# Reshaping a nanobody against a c-type cytochrome

The target, a c-type cytochrome from Leptothrix ochracea (possibly one domain of it): MSSIFSIRSATTRTLMVGVLGSVALLGSTASWSLDASAAEALARRNNCFKCHSSSGSGEAPPFKVLAAKYKGKAEAPDHLLKHLKTAPKVKAKDSEDEEEHLIIKAKDDADISNLVAWILAQ

The starting binder, a nanobody: QVQLVESGGGLVQAGGSLRLSCAASGSISDIISMGWYRQAPGKERELVAAIFPIVGTAYYADSVKGRFTISRDNAKNTVYLQMNSLKPEDTAVYYCAAGTISSFKKYWGQGTQVTVSS

Modelled complex:
Amino acid sequence: MSSIFSIRSATTRTLMVGVLGSVALLGSTASWSLDASAAEALARRNNCFKCHSSSGSGEAPPFKVLAAKYKGKAEAPDHLLKHLKTAPKVKAKDSEDEEEHLIIKAKDDADISNLVAWILAQ
Amino acid sequence: QVQLVESGGGLVQAGGSLRLSCAASGSISDIISMGWYRQAPGKERELVAAIFPIVGTAYYADSVKGRFTISRDNAKNTVYLQMNSLKPEDTAVYYCAAGTISSFKKYWGQGTQVTVSS
């Protein structure tokens, strides 16, 4: 009774009249995989690179620098998630002033999870 | 809503091995981190190993580095802890934990007992 089934047989489509409730299992594709294109698109829609410029010229560190900062830290995904969803106070680079971080706008939480993973993989 | 079910605990002689499993169900796409914690009697719960399932990056406590391996099977939404070269000091209740996007608190499994006899 494996929850993972080899329904990857979609390569050979056979029409089955009278197939029972087996069809309900075809929708279970929720799994952990990184979609870098989707992550970049979400970052652009939320203007992340305005502050997190890849050149380092923006008011916030490039994502590559953030990924390096969090390397080896088990709490990094939870911290980044909170950062994106709660508008914490942050200091701009070389400034004493605090500003609220942007709250990310996304269609669903899976998109945010994918973005966090993408940032940490930079 | 995430549910976590641990399995694989038991009694083993020092130097032996066990493999713990933690199967996740519910809002799987919400999970961004998973890990194993352990709590020995009279001690605080401590992190043993963690993984970011989407990218597979793993972290280990110093006390288990080189002996324990955390891994994932994303098709089964399951995280494993392979525990090798077990020592009596590894005796504890091992808890699976998950961090999610929709909640800032961790979800916890019920725990599985690991006992290493000398």

The site of interest is a helical face of the target, running roughly from Glu75 to Lys85 and from Asp109 to Leu120, with loops alongside around Trp32 and Lys73. Residues are numbered sequentially along each chain, not by an antibody scheme, and CDR1 to CDR3 are the nanobody's three binding loops.

All structures and changes in binding described here are computer predictions rather than measurements. Each design is built on the current lead and compared with it. The first lead is the starting nanobody, which has no reliable placement on the target.

## CDR2 and its neighbours

What does p.Pro53Val/p.Ile54Val/p.Thr57Ala/p.Lys106Arg do?

Result: The modelled interaction gets weaker. The CDR2 changes remove a rigid proline and trim two side chains, while the CDR3 change keeps a positive charge. Neither version settles on the target, so contacts cannot explain the loss.

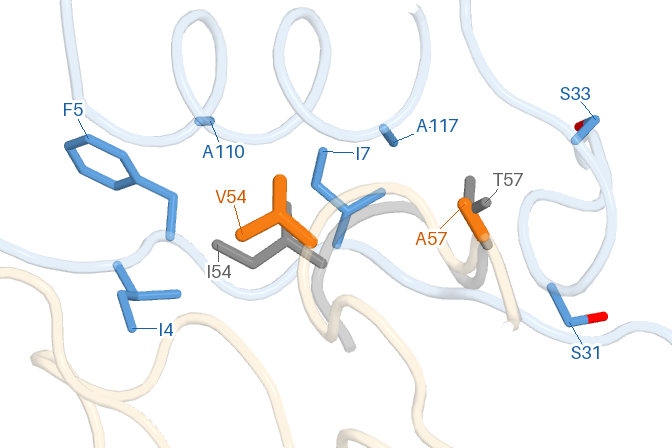
Binder changes p.Ile54Val/p.Thr57Ala near target Ser33, Ala110 and Ala117, with the old binder laid onto the new pose, old side chains gray, new ones orange and target residues blue. Throughout, dashed lines are the polar contacts of just the one model drawn; some don't hold up in repeat predictions, and the text doesn't count them.

How does p.Asp30Tyr/p.Ala50Thr/p.Phe52Tyr/p.Thr100Val fare?

Result: It underperforms in silico. Across the three loops, it removes a negative charge, adds hydroxyl groups at 30, 50 and 52, and loses one at 100. The placement remains uncertain, and no single change can be blamed.

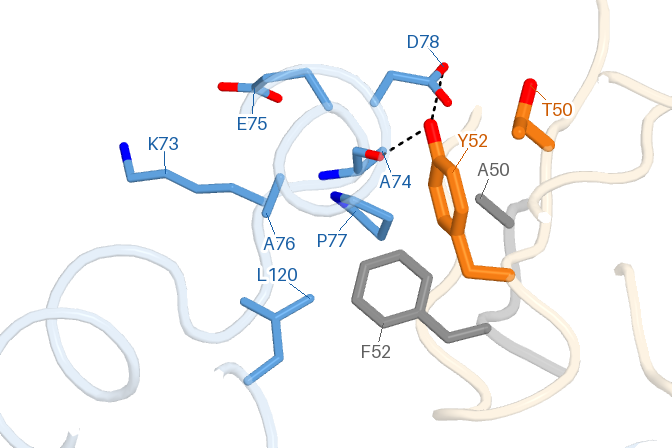
Binder changes p.Ala50Thr/p.Phe52Tyr with target Lys73 to Asp78 and Leu120.

What about p.Val55Asn in CDR2?

Result: The change is predicted to be tolerated, with no real gain, and is not kept. A polar amide replaces a hydrophobic side chain, but with the binding position unresolved, this says little about what the target prefers.

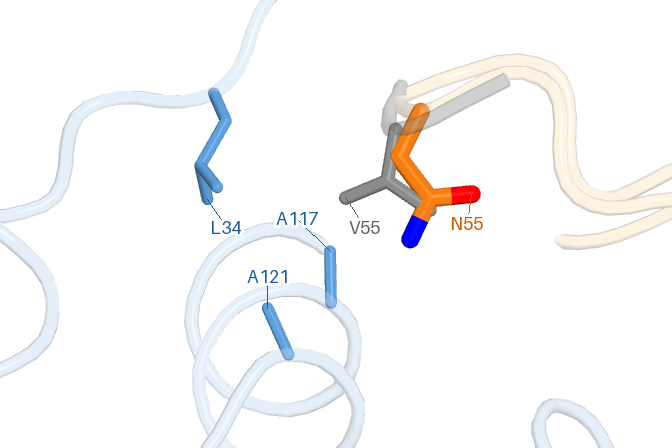
Binder change p.Val55Asn with target Leu34, Ala117 and Ala121.

## CDR3 and the loops beside it

What follows from p.Phe104Leu in CDR3?

Result: It is predicted to be damaging. Leucine keeps the hydrophobic character but gives up the flat aromatic ring. There are no dependable contacts to compare.

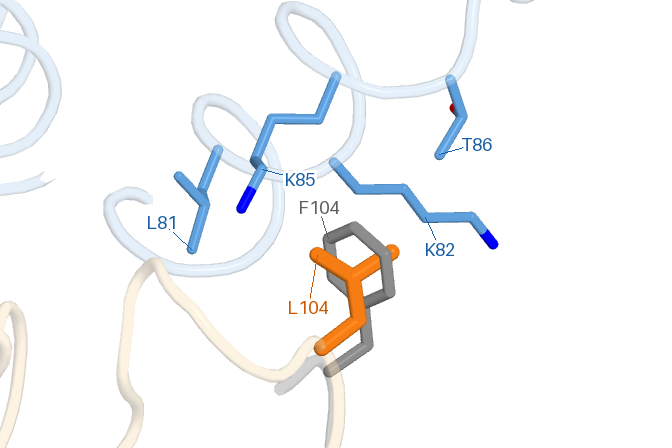
Binder change p.Phe104Leu with target Leu81, Lys82, Lys85 and Thr86.

How does the CDR2 change p.Ile54Val do alone?

Result: The modelled interaction weakens. The side chain is just one carbon smaller, and without a settled complex the cause is unclear.

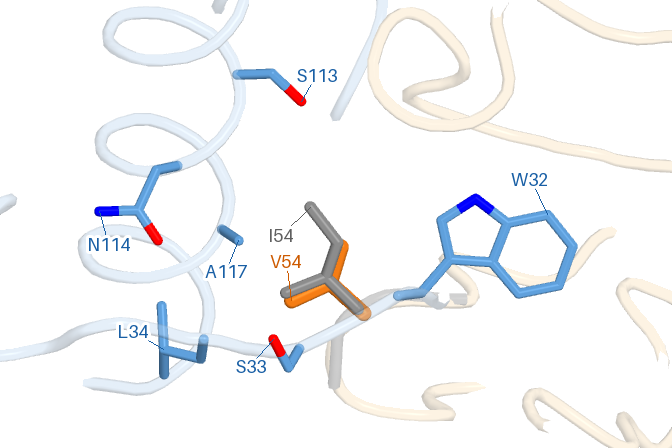
Binder change p.Ile54Val with target Trp32 to Leu34, Ser113, Asn114 and Ala117.

And p.Ile101Asn in CDR3?

Result: In silico, it performs about as well as the current lead. Making this position polar leaves the placement uncertain, and the starting sequence stays in the lead.

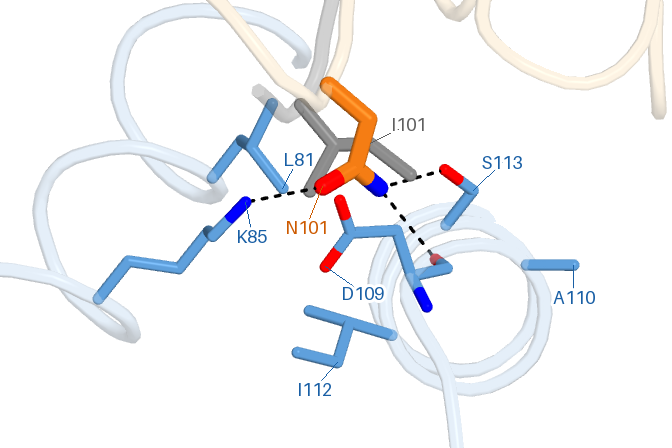
Binder change p.Ile101Asn with target Leu81, Lys85, Asp109 and Ser113.

What happens with p.Ile32His/p.Ile54Val/p.Ile101Val/p.Phe104Leu?

Result: The modelled interaction gets stronger, and this design becomes the current lead. The nanobody now has a well-defined position.

In CDR1, His32 rests against the target's Pro77, Leu81, Ser113 and Val116, and forms hydrogen bonds with Ser113 and the backbone of Pro77. Histidine suits such a mixed surface because its ring offers both a flat face and polar nitrogens. In CDR2, Val54 meets target Ser33, Leu34 and Ala117.

In CDR3, Val101 contacts target Leu81, Lys85 and Asp109, and its backbone hydrogen bonds to Lys85. Binder Leu104 also lies against Leu81 and Lys85, whose long carbon stem can partner a hydrophobic side chain.

Val54 and Leu104 each underperform alone, so either they behave differently in company or the other changes outweigh them. All four are carried forward, with none individually credited.

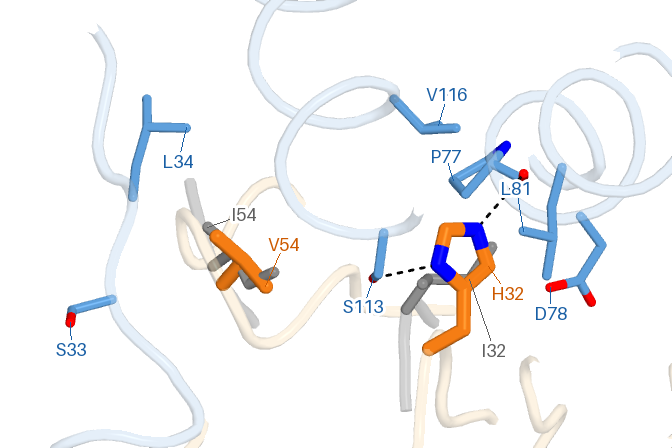
Binder changes p.Ile32His/p.Ile54Val with target Ser33, Leu34, Pro77, Leu81, Ser113 and Val116.

## Along the target's helices

What is the effect of p.His32Lys in CDR1?

Result: It is predicted to be severely damaging. The well-defined placement is lost, along with the histidine's hydrogen bonds to target Pro77 and Ser113. A flexible, charged lysine probably cannot reproduce the ring's geometry and may be costly to bury beside target Leu81 and Val116. The current lead keeps His32.

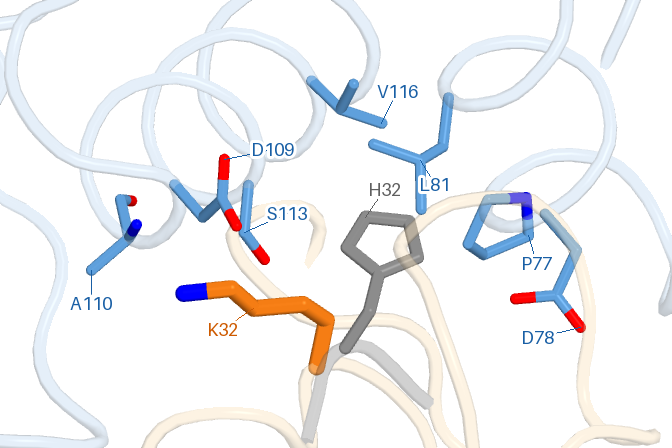
Binder change p.His32Lys, laid onto the earlier design's pose, with target Pro77, Leu81, Ser113 and Val116.

How does p.Ser102Leu in CDR3 compare?

Result: It underperforms in silico. The serine only grazes target Lys85 and Asp109, yet with leucine the complex becomes uncertain. A larger side chain may fit poorly at this charged edge, or may disturb the loop. Serine stays.

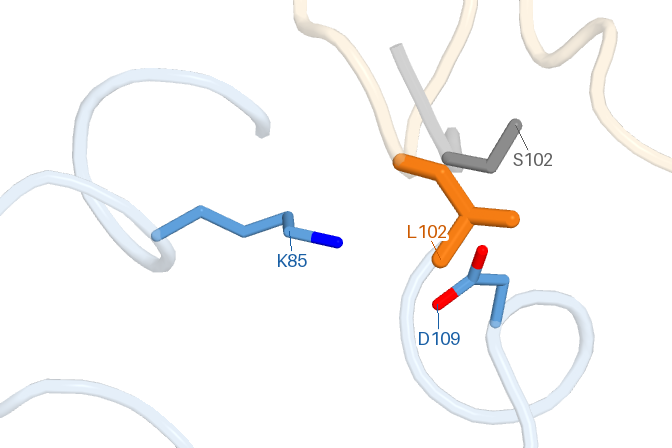
Binder change p.Ser102Leu with target Lys85 and Asp109.

What does p.Phe52Met do in CDR2?

Result: The change is predicted to be advantageous and joins the current lead. Phenylalanine contacts target Pro77, Val116, Ala117 and Leu120. Methionine keeps all of these but Leu120, and binder Val54 loses touch with Ala117. Since contacts are lost, they do not explain the gain, though a flexible chain may settle into this hydrophobic patch more comfortably than a rigid ring.

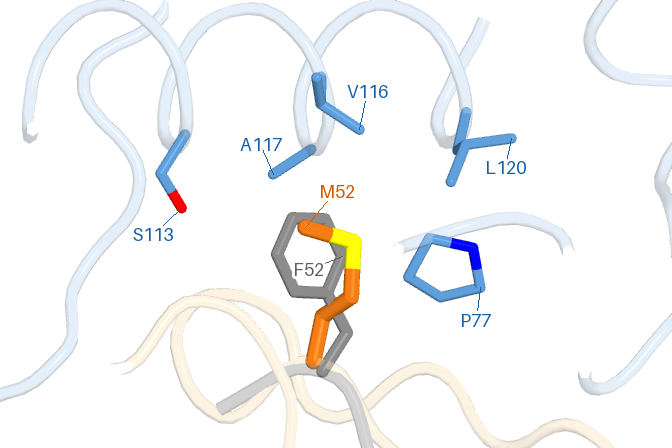
Binder change p.Phe52Met with target Pro77, Ser113, Val116, Ala117 and Leu120.

And p.Ile31Leu in CDR1?

Result: This design outperforms the current lead in silico and replaces it. Both side chains merely brush target Ser113, and the differences lie elsewhere. Binder Asp30 gains contact with target Asp109, while Met52 and Val54 reach target Ser113. Binder Tyr59 lets go of target Gly72 and Lys73. Moving the side chain's branch away from the backbone may let the nanobody shift its seating on the helices.

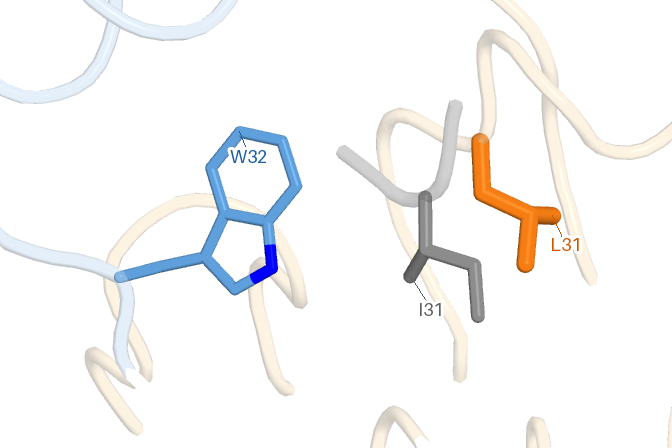
Binder change p.Ile31Leu with target Trp32.

## Across the three loops

How does p.Asp30Ile/p.Ser33Leu/p.Tyr59Trp/p.Val101Leu fare?

Result: The modelled interaction gets much weaker, and the design is dropped. It has no reliable placement. Replacing binder Asp30 removes a like-charge pairing with target Asp109, which might seem helpful. However, leucine at 33 cannot make the serine's hydrogen bond to target Asp78.

The other changes add bulk where binder Tyr59 meets target Ala74, Pro77 and Leu120, and where binder Val101 meets target Lys85 and Asp109. Crowding and the lost hydrogen bond are both plausible causes, but cannot be separated.

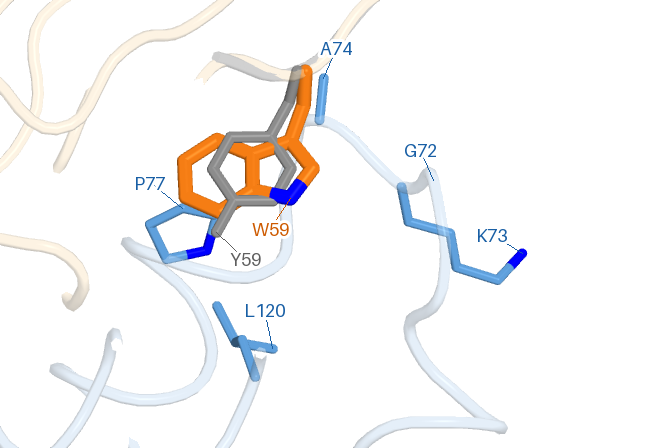
Binder change p.Tyr59Trp, laid onto the earlier design's pose, with target Gly72 to Ala74, Pro77 and Leu120.

What comes of p.His32Lys/p.Val101Phe/p.Ser102Asn/p.Leu104Ile?

Result: The combination underperforms by a wide margin in silico and is discarded. Its position on the target is again uncertain. Lysine at 32 is highly damaging alone in an earlier modelled design, so it may be enough to explain this. The CDR3 changes enlarge or reshape side chains facing target Leu81, Lys85 and Asp109, but their own effects remain unknown.

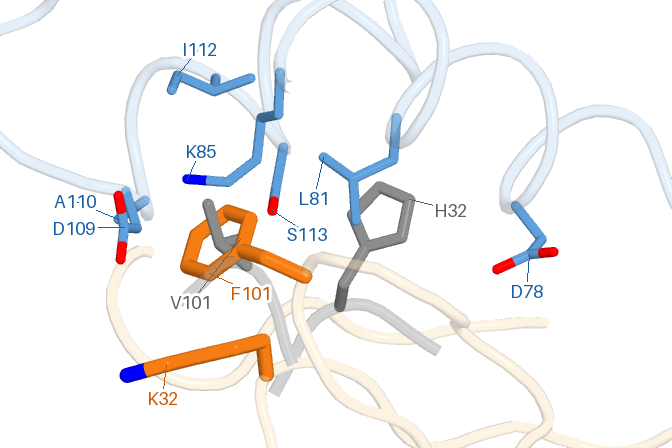
Binder changes p.His32Lys/p.Val101Phe with target Asp78, Leu81, Lys85, Asp109 and Ser113.

What about p.Ser102Thr in CDR3?

Result: The modelled interaction weakens, so serine is retained. Threonine keeps the hydroxyl and the same faint contact with target Lys85 and Asp109, leaving no explanation in the contacts. Together with the leucine result, this suggests that the position favors a small side chain.

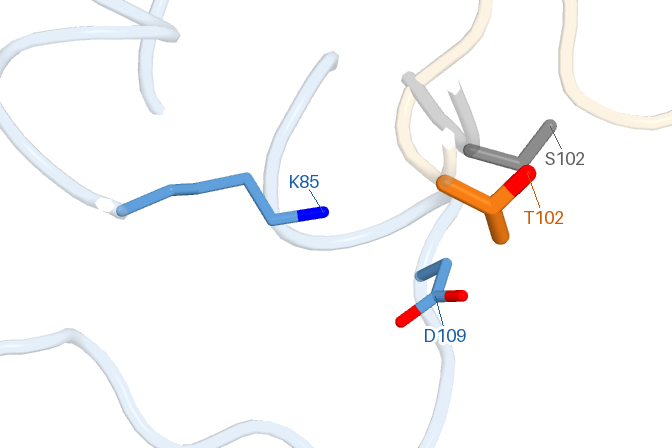
Binder change p.Ser102Thr with target Lys85 and Asp109.

How does p.Thr57Ala in CDR2 do by itself?

Result: It is predicted to be tolerated, leaving the current lead unchanged. Neither residue makes lasting contact with the target, which fits the neutral outcome.

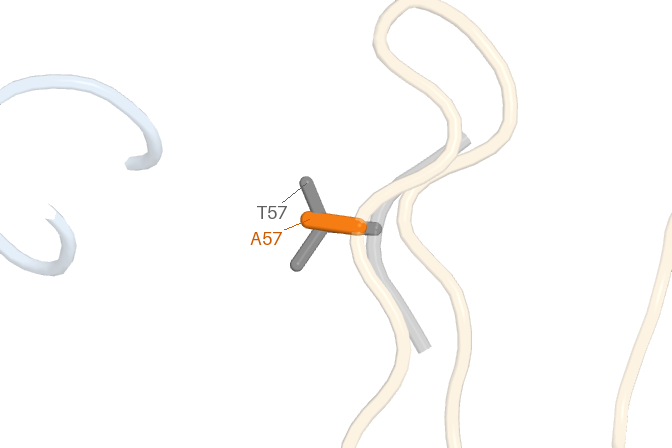
Binder change p.Thr57Ala, with no target residue close enough to be drawn.

What does p.Gly99Leu do in CDR3?

Result: The modelled interaction gets stronger, and the change is kept. Glycine has no side chain and makes no consistent contact, whereas leucine reaches target Asp78 and Leu81. Binder Val101 also regains contact with Leu81. The new side chain probably fills an empty space, extending the hydrophobic cover over that target leucine.

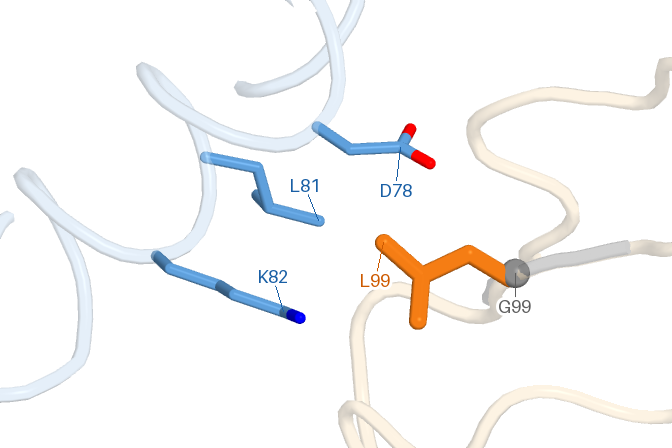
Binder change p.Gly99Leu with target Asp78, Leu81 and Lys82.

## The assembled interface

The best design carries p.Ile31Leu/p.Ile32His/p.Phe52Met/p.Ile54Val/p.Gly99Leu/p.Ile101Val/p.Phe104Leu. It far outperforms the start in silico, and its interface is predicted with confidence.

Its sequence: QVQLVESGGGLVQAGGSLRLSCAASGSISDLHSMGWYRQAPGKERELVAAIMPVVGTAYYADSVKGRFTISRDNAKNTVYLQMNSLKPEDTAVYYCAALTVSSLKKYWGQGTQVTVSS

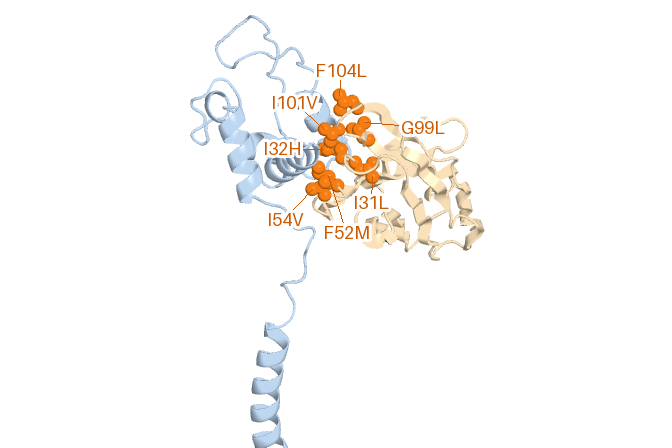
The whole final complex, with the target pale blue, the binder pale orange and side chains that differ from the start as orange spheres.

## What this target wants

The predictions favor a binder that spans both helical stretches, with a compact ring capable of hydrogen bonding between them. Binder His32 fills that role, reaching target Ser113 and the Pro77 backbone.

Around it, they favor medium-sized hydrophobic side chains. Binder Leu99, Val101 and Leu104 cover target Leu81, while Met52 lies across target Pro77, Ser113, Val116 and Ala117. Binder Val54 and Val55 extend the contact to target Ala110, Leu34, Asn114 and Ala117, and Tyr59 covers Ala74, Pro77 and Leu120. Leucine is preferred to isoleucine at binder position 31, apparently for indirect reasons.

Polar partners complete the modelled interface. Target Asp78 takes a hydrogen bond from binder Ser33 and a salt bridge from Lys106, and target Lys85 bonds to the Val101 backbone. The framework contributes too, though untested by any change: Leu47 meets target Ala74 and Glu75, while Arg72 and Asn74 flank target Trp32.

The predictions argue most clearly against lysine at binder position 32, and also against enlarging Ser102. Extra bulk at 33, 59 and 101 is suspect, but is only tried in combination. Binder Asp30 still sits near the like-charged target Asp109, and whether replacing it alone would help remains open.